The target is a bacterial protein annotated as containing an RpiR-type helix-turn-helix domain. Its binding site lies across helices and mixes nonpolar side chains with polar and charged ones.

Target sequence: MNKNQYYKRLILQNQIDDCRRVIDNSTNGRKTILLDTKQKEMFFELGTLFTAFLTKQDDKTHVKDLAKILSIPNATISRLFFEKDYLGFNKKKVLDALDSIERVSDKKFATLEEAQEKEVVC

The starting design, a 69-residue minibinder, meets this site mainly with its second and third helices.

Starting sequence: SESEYIDRALSRFLDELNRVDVSDEAAVARIREAMRRLYRLAGELEFSDEQAKNFYLIKRLYKRKIRGL

Co-folded model of the target and the binder:
Amino acid sequence: MNKNQYYKRLILQNQIDDCRRVIDNSTNGRKTILLDTKQKEMFFELGTLFTAFLTKQDDKTHVKDLAKILSIPNATISRLFFEKDYLGFNKKKVLDALDSIERVSDKKFATLEEAQEKEVVC
Amino acid sequence: SESEYIDRALSRFLDELNRVDVSDEAAVARIREAMRRLYRLAGELEFSDEQAKNFYLIKRLYKRKIRGL
């Protein structure tokens, strides 16, 4: 995997981890979380990152395709990552979405790494 | 050239980030939008290894200054 792909993966993974930490730090026993402005912006940024790095650049179309791949309702993906004013979420649904993005990221970058290894002869 | 455009975009963002007044909510909102534009640019264009490293370091500075981390 070249340095360009390594840094893209690192940037995306770090954003996933930061967003996961928001949920993990809310260990008050409640099933839901109300995100504040800073927290919501972190999720909004993650939406831009995974759209840019894991999908094609056509935001609205890619959200529908991503929802299918992740087996998560389109409304959940849209509200969490693409609708600024939607702040209240079920914690488990958020963690499941983050886990799914991480799995797609890991698969994509593993596939790129495998292709490069097969093409390079030293 | 594309490489020169990428360098200018990264440099311009870094300059804006260094100058931003974090108590000015409108300026902070503009920096957040600019960061998202850089995310999209990094998805659209092929950054060199050095450009990708610089982008990562800029992201770390952004995180520290804008998100307080």

All structures here are computed, and every effect on binding is a judgment from the modelled interface, not a measurement. Each step edits the incumbent, the best design so far, and is compared with it.

## Step 1: Y56S

Summary for Y56S: a large predicted setback. Binder Tyr56, in helix 3, lies against the target's Tyr7, Leu10 and Ile11. With serine there, the model cannot place the binder reliably. Serine is probably too small to cover this nonpolar patch.

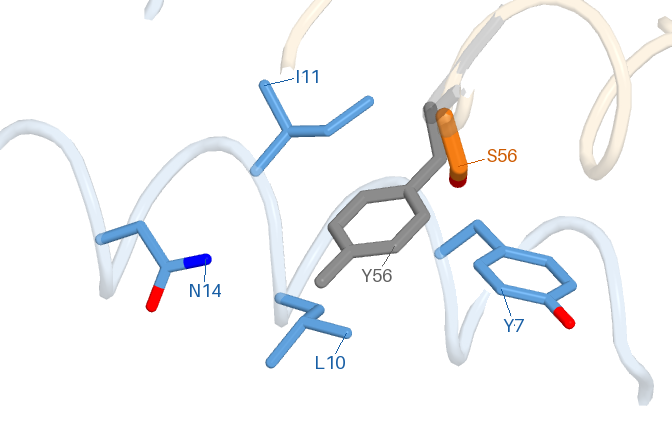
Y56S laid onto the earlier design's pose beside target Tyr7, Leu10, Ile11 and Asn14, with the old side chain gray, the new one orange and target residues blue. Dashes in these pictures mark polar contacts in a single prediction; the text goes by what most predictions agree on, which may be fewer bonds.

## Step 2: R40A and Y56D

The R40A and Y56D variant is predicted to reduce affinity sharply. Again no dependable pose emerges. Binder Arg40, in helix 2, only grazes target Thr48 and Ala52, so suspicion falls on Asp56, which offers a charge to a greasy surface. The pair does not separate the effects.

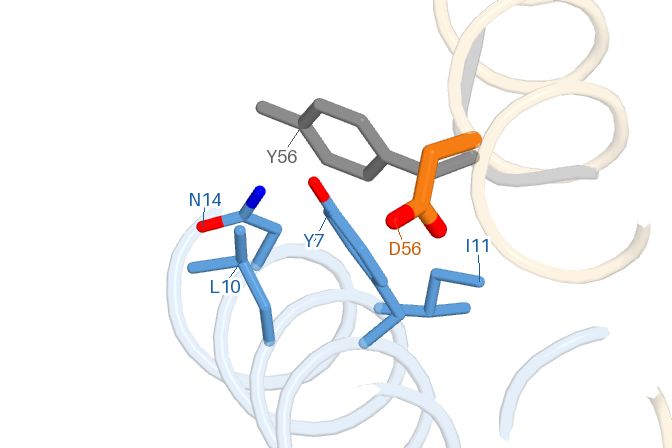
Y56D laid onto the earlier design's pose, with target Tyr7, Leu10, Ile11 and Asn14.

## Step 3: Y56F

With Y56F, the binder is expected to bind far more weakly than the incumbent. Phenylalanine keeps the packing on target Tyr7, Leu10 and Ile11, while binder Glu46 loses its hydrogen bond to target Asn4. Tyrosine's hydroxyl seems to matter too, though the contacts do not show why.

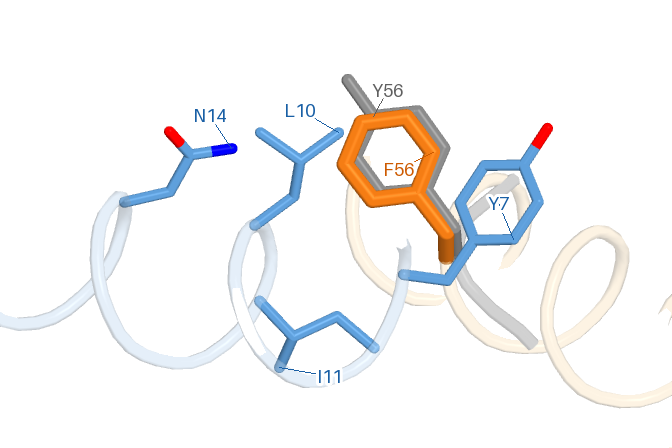
Y56F with target Tyr7, Leu10, Ile11 and Asn14.

## Step 4: K53R

Predicted affinity for K53R: compromised. Both side chains pack on target Tyr7 from helix 3. Elsewhere, binder Phe55 gains contact with target Phe53, but hydrogen bonds disappear from binder Tyr39 to target Glu45 and from binder Asp49 to the target's Asn4 backbone. Arginine's bulkier tip may disturb the fit.

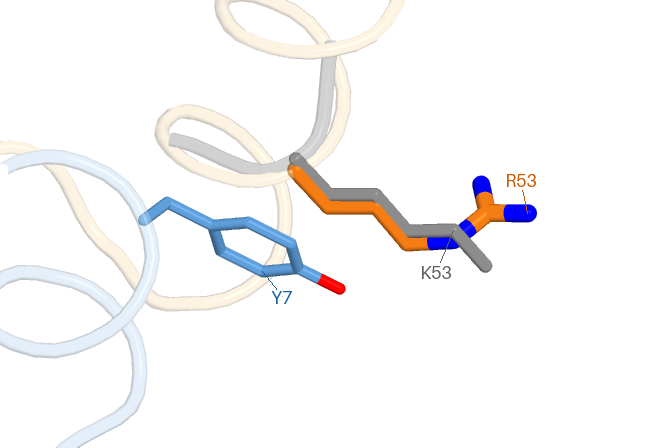
K53R with target Tyr7.

## Step 5: A42Y

In this model, A42Y appears to leave the binder better at binding the target. Binder Ala42, in helix 2, touches target Phe53 and makes a backbone hydrogen bond to target Lys8. Tyrosine packs on both and hydrogen-bonds to the target's Asn4 backbone, although binder Glu46, Asp49 and Ala52 lose their Asn4 contacts. The longer side chain plausibly uses space that alanine leaves empty. A42Y is carried forward.

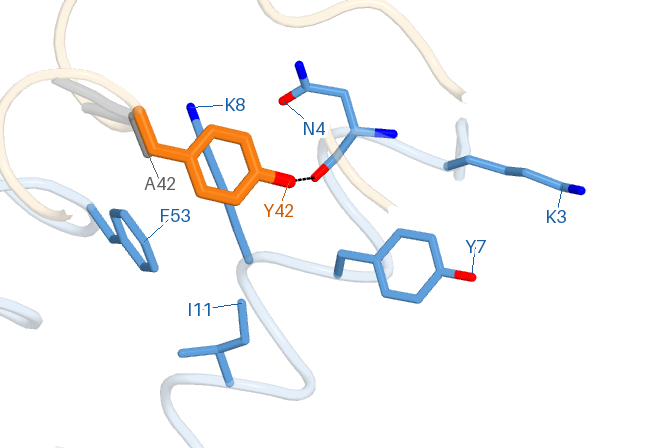
A42Y with target Asn4, Lys8, Ile11 and Phe53.

## Step 6: K59Y and R67Y

Summary for K59Y with R67Y: a predicted improvement. Both sit in helix 3. Binder Tyr59 keeps lysine's hydrogen bond to target Gln15, adds one to Asn14, and packs on Ile11 and Asn14. Binder Tyr67 gives up arginine's salt bridge to target Asp18, extends its packing from Met42 to Lys38 and Glu45, and hydrogen-bonds to Glu45. Binder Tyr42 also gains contact with target Ile11 and a further hydrogen bond to Asn4.

A ring tipped with a hydroxyl seems suited to these mixed surfaces, but neither edit can take the credit alone. Both join the incumbent.

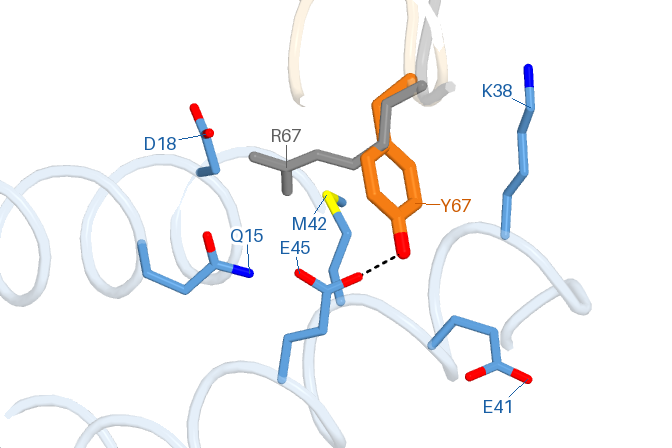
R67Y with target Asp18, Lys38, Met42 and Glu45.

## Step 7: R40V and K53V

The R40V and K53V variant is computed to be affinity-neutral. Binder Val40 remains peripheral, brushing target Thr48, and binder Val53 still packs on target Tyr7. Binder Tyr42 loses contact with target Ile11. In this pairing, neither positive charge appears necessary. As with any tie, the incumbent stays.

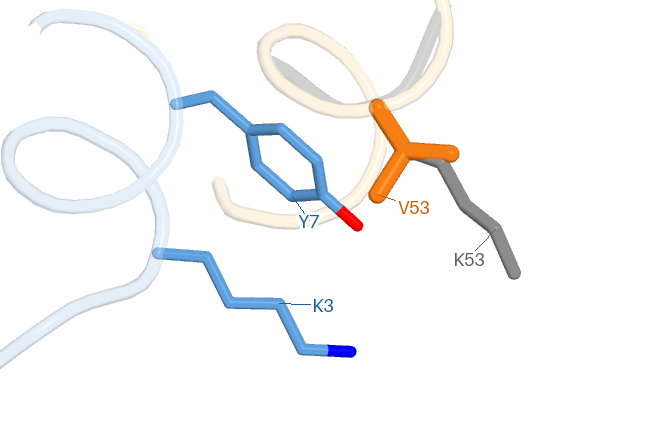
K53V with target Lys3 and Tyr7.

## Step 8: F47L and A52Y

With F47L and A52Y, the binder is predicted to bind about as strongly as the incumbent. Leucine in the binder's loop drops Phe47's backbone hydrogen bond to target Asn4, and binder Tyr42 also loses one to Asn4. In helix 3, Tyr52 extends alanine's packing from target Tyr7 to Lys8. The gain and losses may cancel.

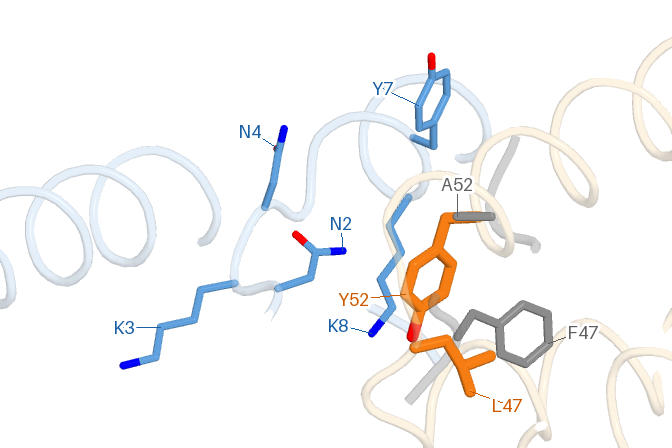
A52Y and F47L with target Asn4, Tyr7 and Lys8.

## Step 9: R36T

Predicted affinity for R36T: essentially unaltered. Binder Arg36, in helix 2, packs on and hydrogen-bonds to target Thr48, whereas the shorter threonine only skims Phe44 and Thr48. Binder Tyr42 also stops packing on target Asn4. These contacts seem to contribute little.

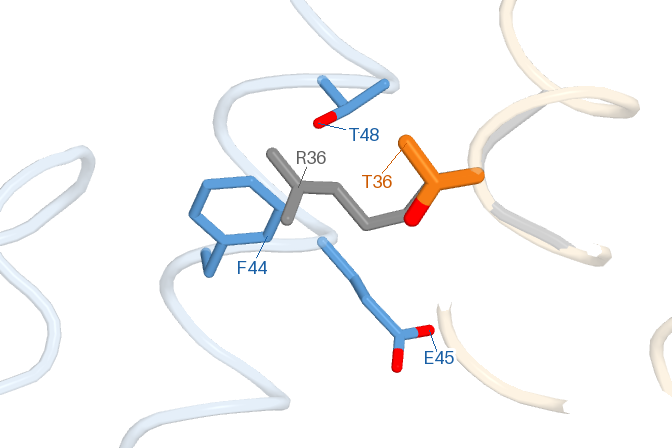
R36T with target Phe44, Glu45 and Thr48.

## Step 10: R32I

In this model, R32I appears to leave the binder no better or worse at binding. Binder Arg32, in helix 2, packs on target Glu41 without a salt bridge, and isoleucine touches both Glu41 and Glu45. Binder Arg36 gains packing on target Glu45, and binder Ile66 a backbone hydrogen bond to target Lys38. More contacts need not mean a better design.

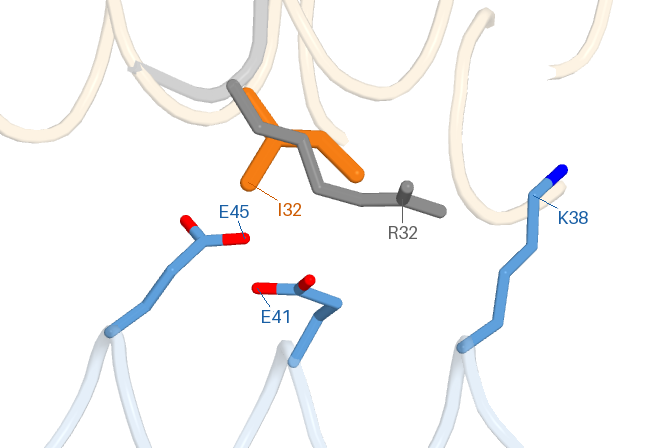
R32I with target Lys38, Glu41 and Glu45.

## Step 11: Y42E and Y59R

Summary for Y42E with Y59R: a neutral change in predicted binding. Binder Glu42 gives up tyrosine's contacts with target Asn4, Ile11 and Phe53, but packs on and salt-bridges to Lys8 and makes a backbone hydrogen bond to target Lys56. Binder Arg59 reproduces tyrosine's contacts with target Ile11, Asn14 and Gln15. Charge pairing may stand in for the ring at position 42, and a long side chain with hydrogen-bond donors may suffice at 59.

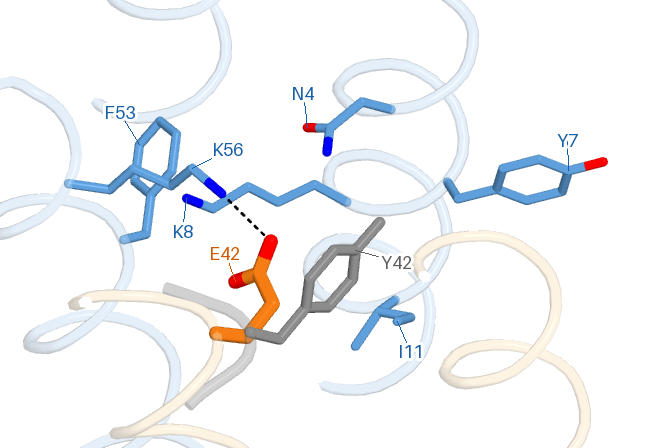
Y42E with target Asn4, Lys8, Ile11, Phe53 and Lys56.

## Step 12: Y59K and K63R

The Y59K and K63R variant is expected to be affinity-neutral. Restored binder Lys59 keeps only the hydrogen bond to target Gln15. Further along helix 3, Arg63 retains lysine's salt bridge to target Asp18, loses its bond to Gln15, and sits near the like-charged target Arg21. The tie hints that Tyr67 matters more than Tyr59 in step 6, though K63R clouds the comparison.

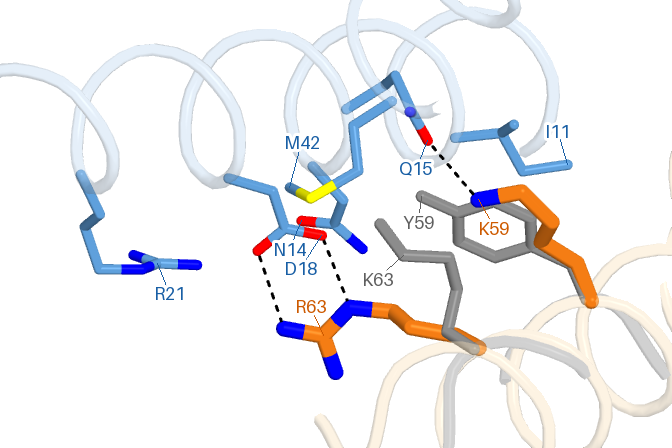
Y59K and K63R with target Asn14, Gln15, Asp18 and Arg21.

## Step 13: Y39K

With Y39K, the binder is predicted to bind far more weakly than the incumbent. Binder Tyr39, in helix 2, packs on target Glu45, Thr48 and Leu49 and hydrogen-bonds to Glu45. Lysine leaves the model without a trustworthy pose. Despite the nearby glutamate, a positive charge may be costly against this partly nonpolar surface.

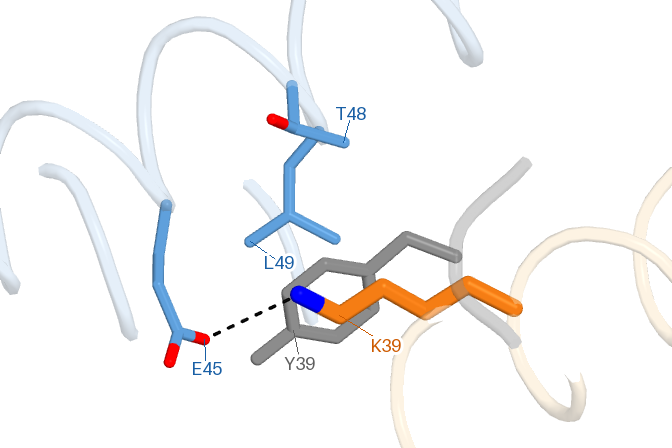
Y39K with target Glu45, Thr48 and Leu49.

## Step 14: K53E and I66L

Predicted affinity for K53E with I66L: severely compromised. Binder Glu53 still packs on target Tyr7, and Leu66 in helix 3, like isoleucine, just grazes target Lys38. Yet the pose shifts: binder Tyr39 leaves target Glu45 and Thr48 for Lys8 and Ile11, and binder Arg32 pairs with Glu45. The charge reversal is a plausible cause, but it is not isolated.

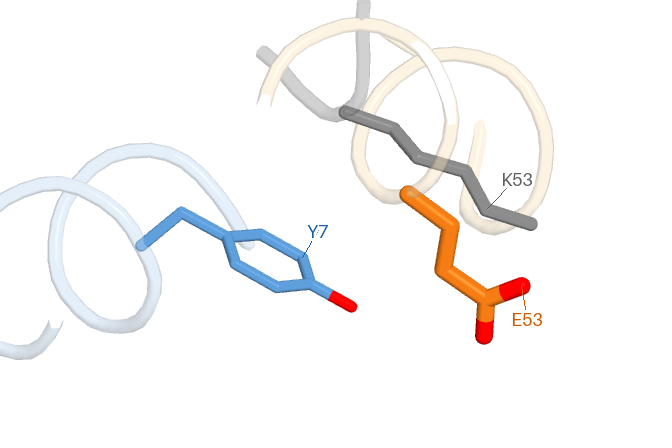
K53E with target Tyr7.

## Step 15: Y39S and R60K

In this model, Y39S with R60K appears to leave binding about the same. Binder Ser39 loses the hydrogen bond to target Glu45 and only brushes Thr48, Leu49, Ala52 and Phe53. In helix 3, Lys60 drops arginine's hydrogen bond to target Asn14. The contacts do not explain the tie, but it suggests that the trouble in step 13 comes from adding lysine more than from removing the ring.

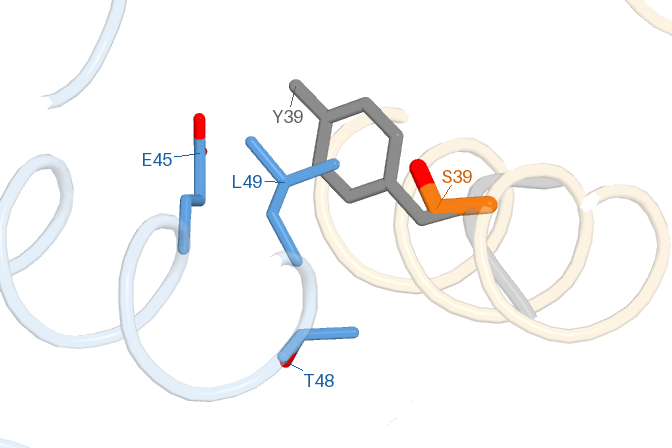
Y39S with target Glu45, Thr48 and Leu49.

## Step 16: R40I and R60E

Summary for R40I with R60E: a predicted setback. Binder Ile40 has no lasting target contact, while Glu60 keeps the hydrogen bond to target Asn14. Binder Tyr39 trades target Glu45 and Thr48 for Lys8, Ile11 and Ala52. That rearrangement may reflect a poorer fit, and either edit could cause it.

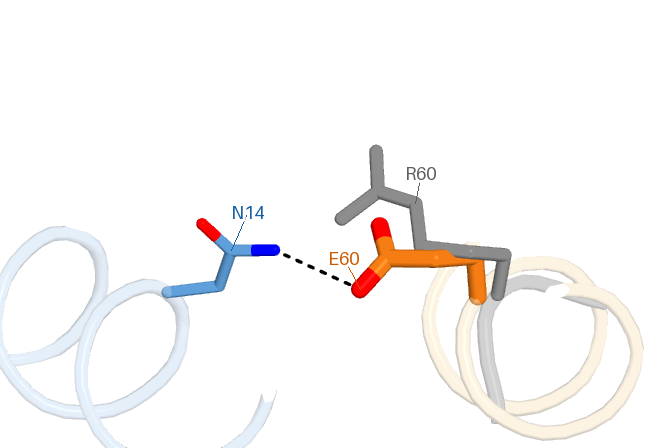
R60E with target Asn14.

## Step 17: Y67A

The Y67A variant is computed to reduce affinity. Alanine hardly reaches target Lys38, Met42 and Glu45 and cannot replace tyrosine's hydrogen bond to Glu45. Binder Tyr39 loses its own bond to that glutamate, and new contacts, including a salt bridge to it from binder Arg32, do not compensate. This single edit supports a real role for binder Tyr67, probably in holding down the end of helix 3.

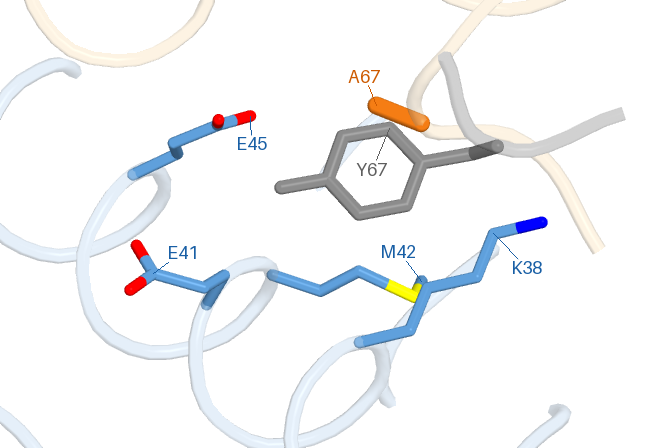
Y67A with target Lys38, Glu41, Met42 and Glu45.

## Step 18: A52P

With A52P, the binder is expected to bind about as strongly as the incumbent. Proline extends alanine's packing from target Tyr7 to Lys3 and Asn4. Binder Glu50 gains a salt bridge to target Lys3 as binder Asp49 loses contact with it. Proline is probably tolerated because it sits near the start of helix 3, where its missing backbone NH costs little.

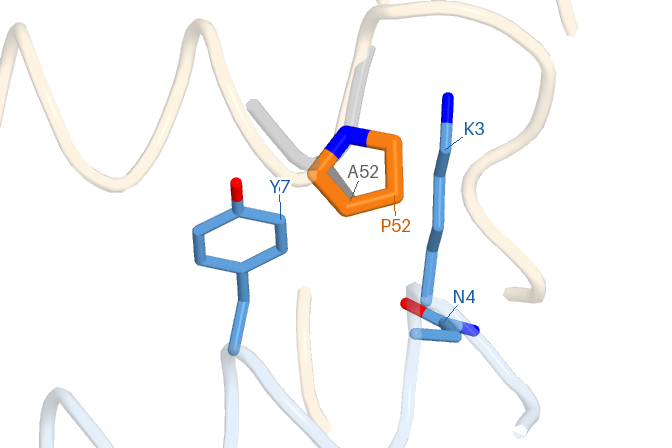
A52P with target Lys3, Asn4 and Tyr7.

## Step 19: F47E and K53S

Predicted affinity for F47E with K53S: compromised. Binder Glu47 packs on and hydrogen-bonds to target Asn4, replacing phenylalanine's backbone bond, while binder Tyr42 loses a bond to Asn4. Binder Ser53 still touches target Tyr7. Both edits remove nonpolar bulk, which may matter, but the contacts do not single out a cause.

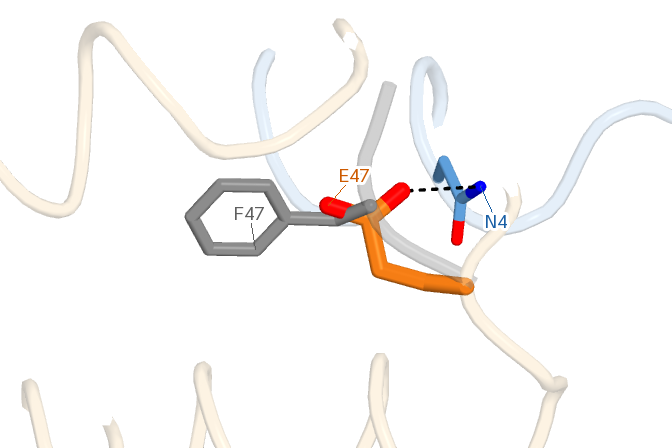
F47E with target Asn4.

## The resulting design

The best design is the incumbent from step 6, carrying A42Y, K59Y and R67Y. Its interface is modelled with confidence, and it is predicted to bind far better than the start.

Final sequence: SESEYIDRALSRFLDELNRVDVSDEAAVARIREAMRRLYRLYGELEFSDEQAKNFYLIYRLYKRKIYGL

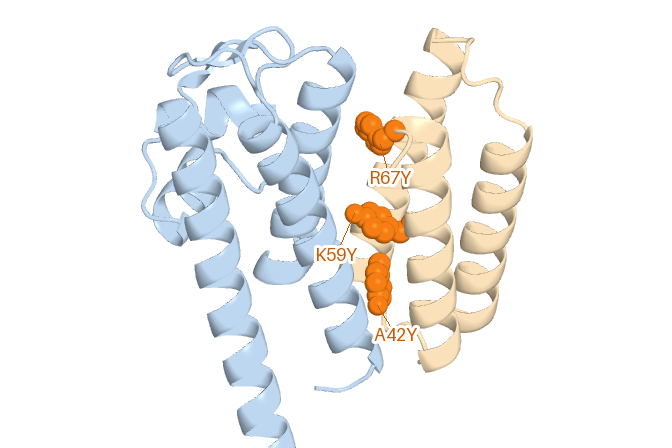
The whole final complex, with the target pale blue, the binder pale orange and the side chains that differ from the start as orange spheres.

## What this target wants

The predictions favor tyrosine at binder position 56, over target Tyr7, Leu10 and Ile11, where even phenylalanine falls far short. They also favor tyrosine at 67, spanning target Lys38, Met42 and Glu45. Position 42 does better with a side chain that reaches along target Lys8 than with alanine: tyrosine works, and glutamate ties alongside Y59R. At 59, tyrosine, arginine and lysine all reach target Gln15 and appear workable in the combinations tried. A basic residue at 63 keeps the salt bridge to target Asp18, though its value is not tested.

Binder positions 32, 36 and 52 tolerate the substitutions tried, and 39 accepts serine alongside R60K. The predictions argue against replacing Tyr56, shrinking Tyr67 to alanine, and placing lysine at 39 or arginine at 53. Glutamate at 47, 53 or 60 also calls for caution, although each is tested only with a second edit.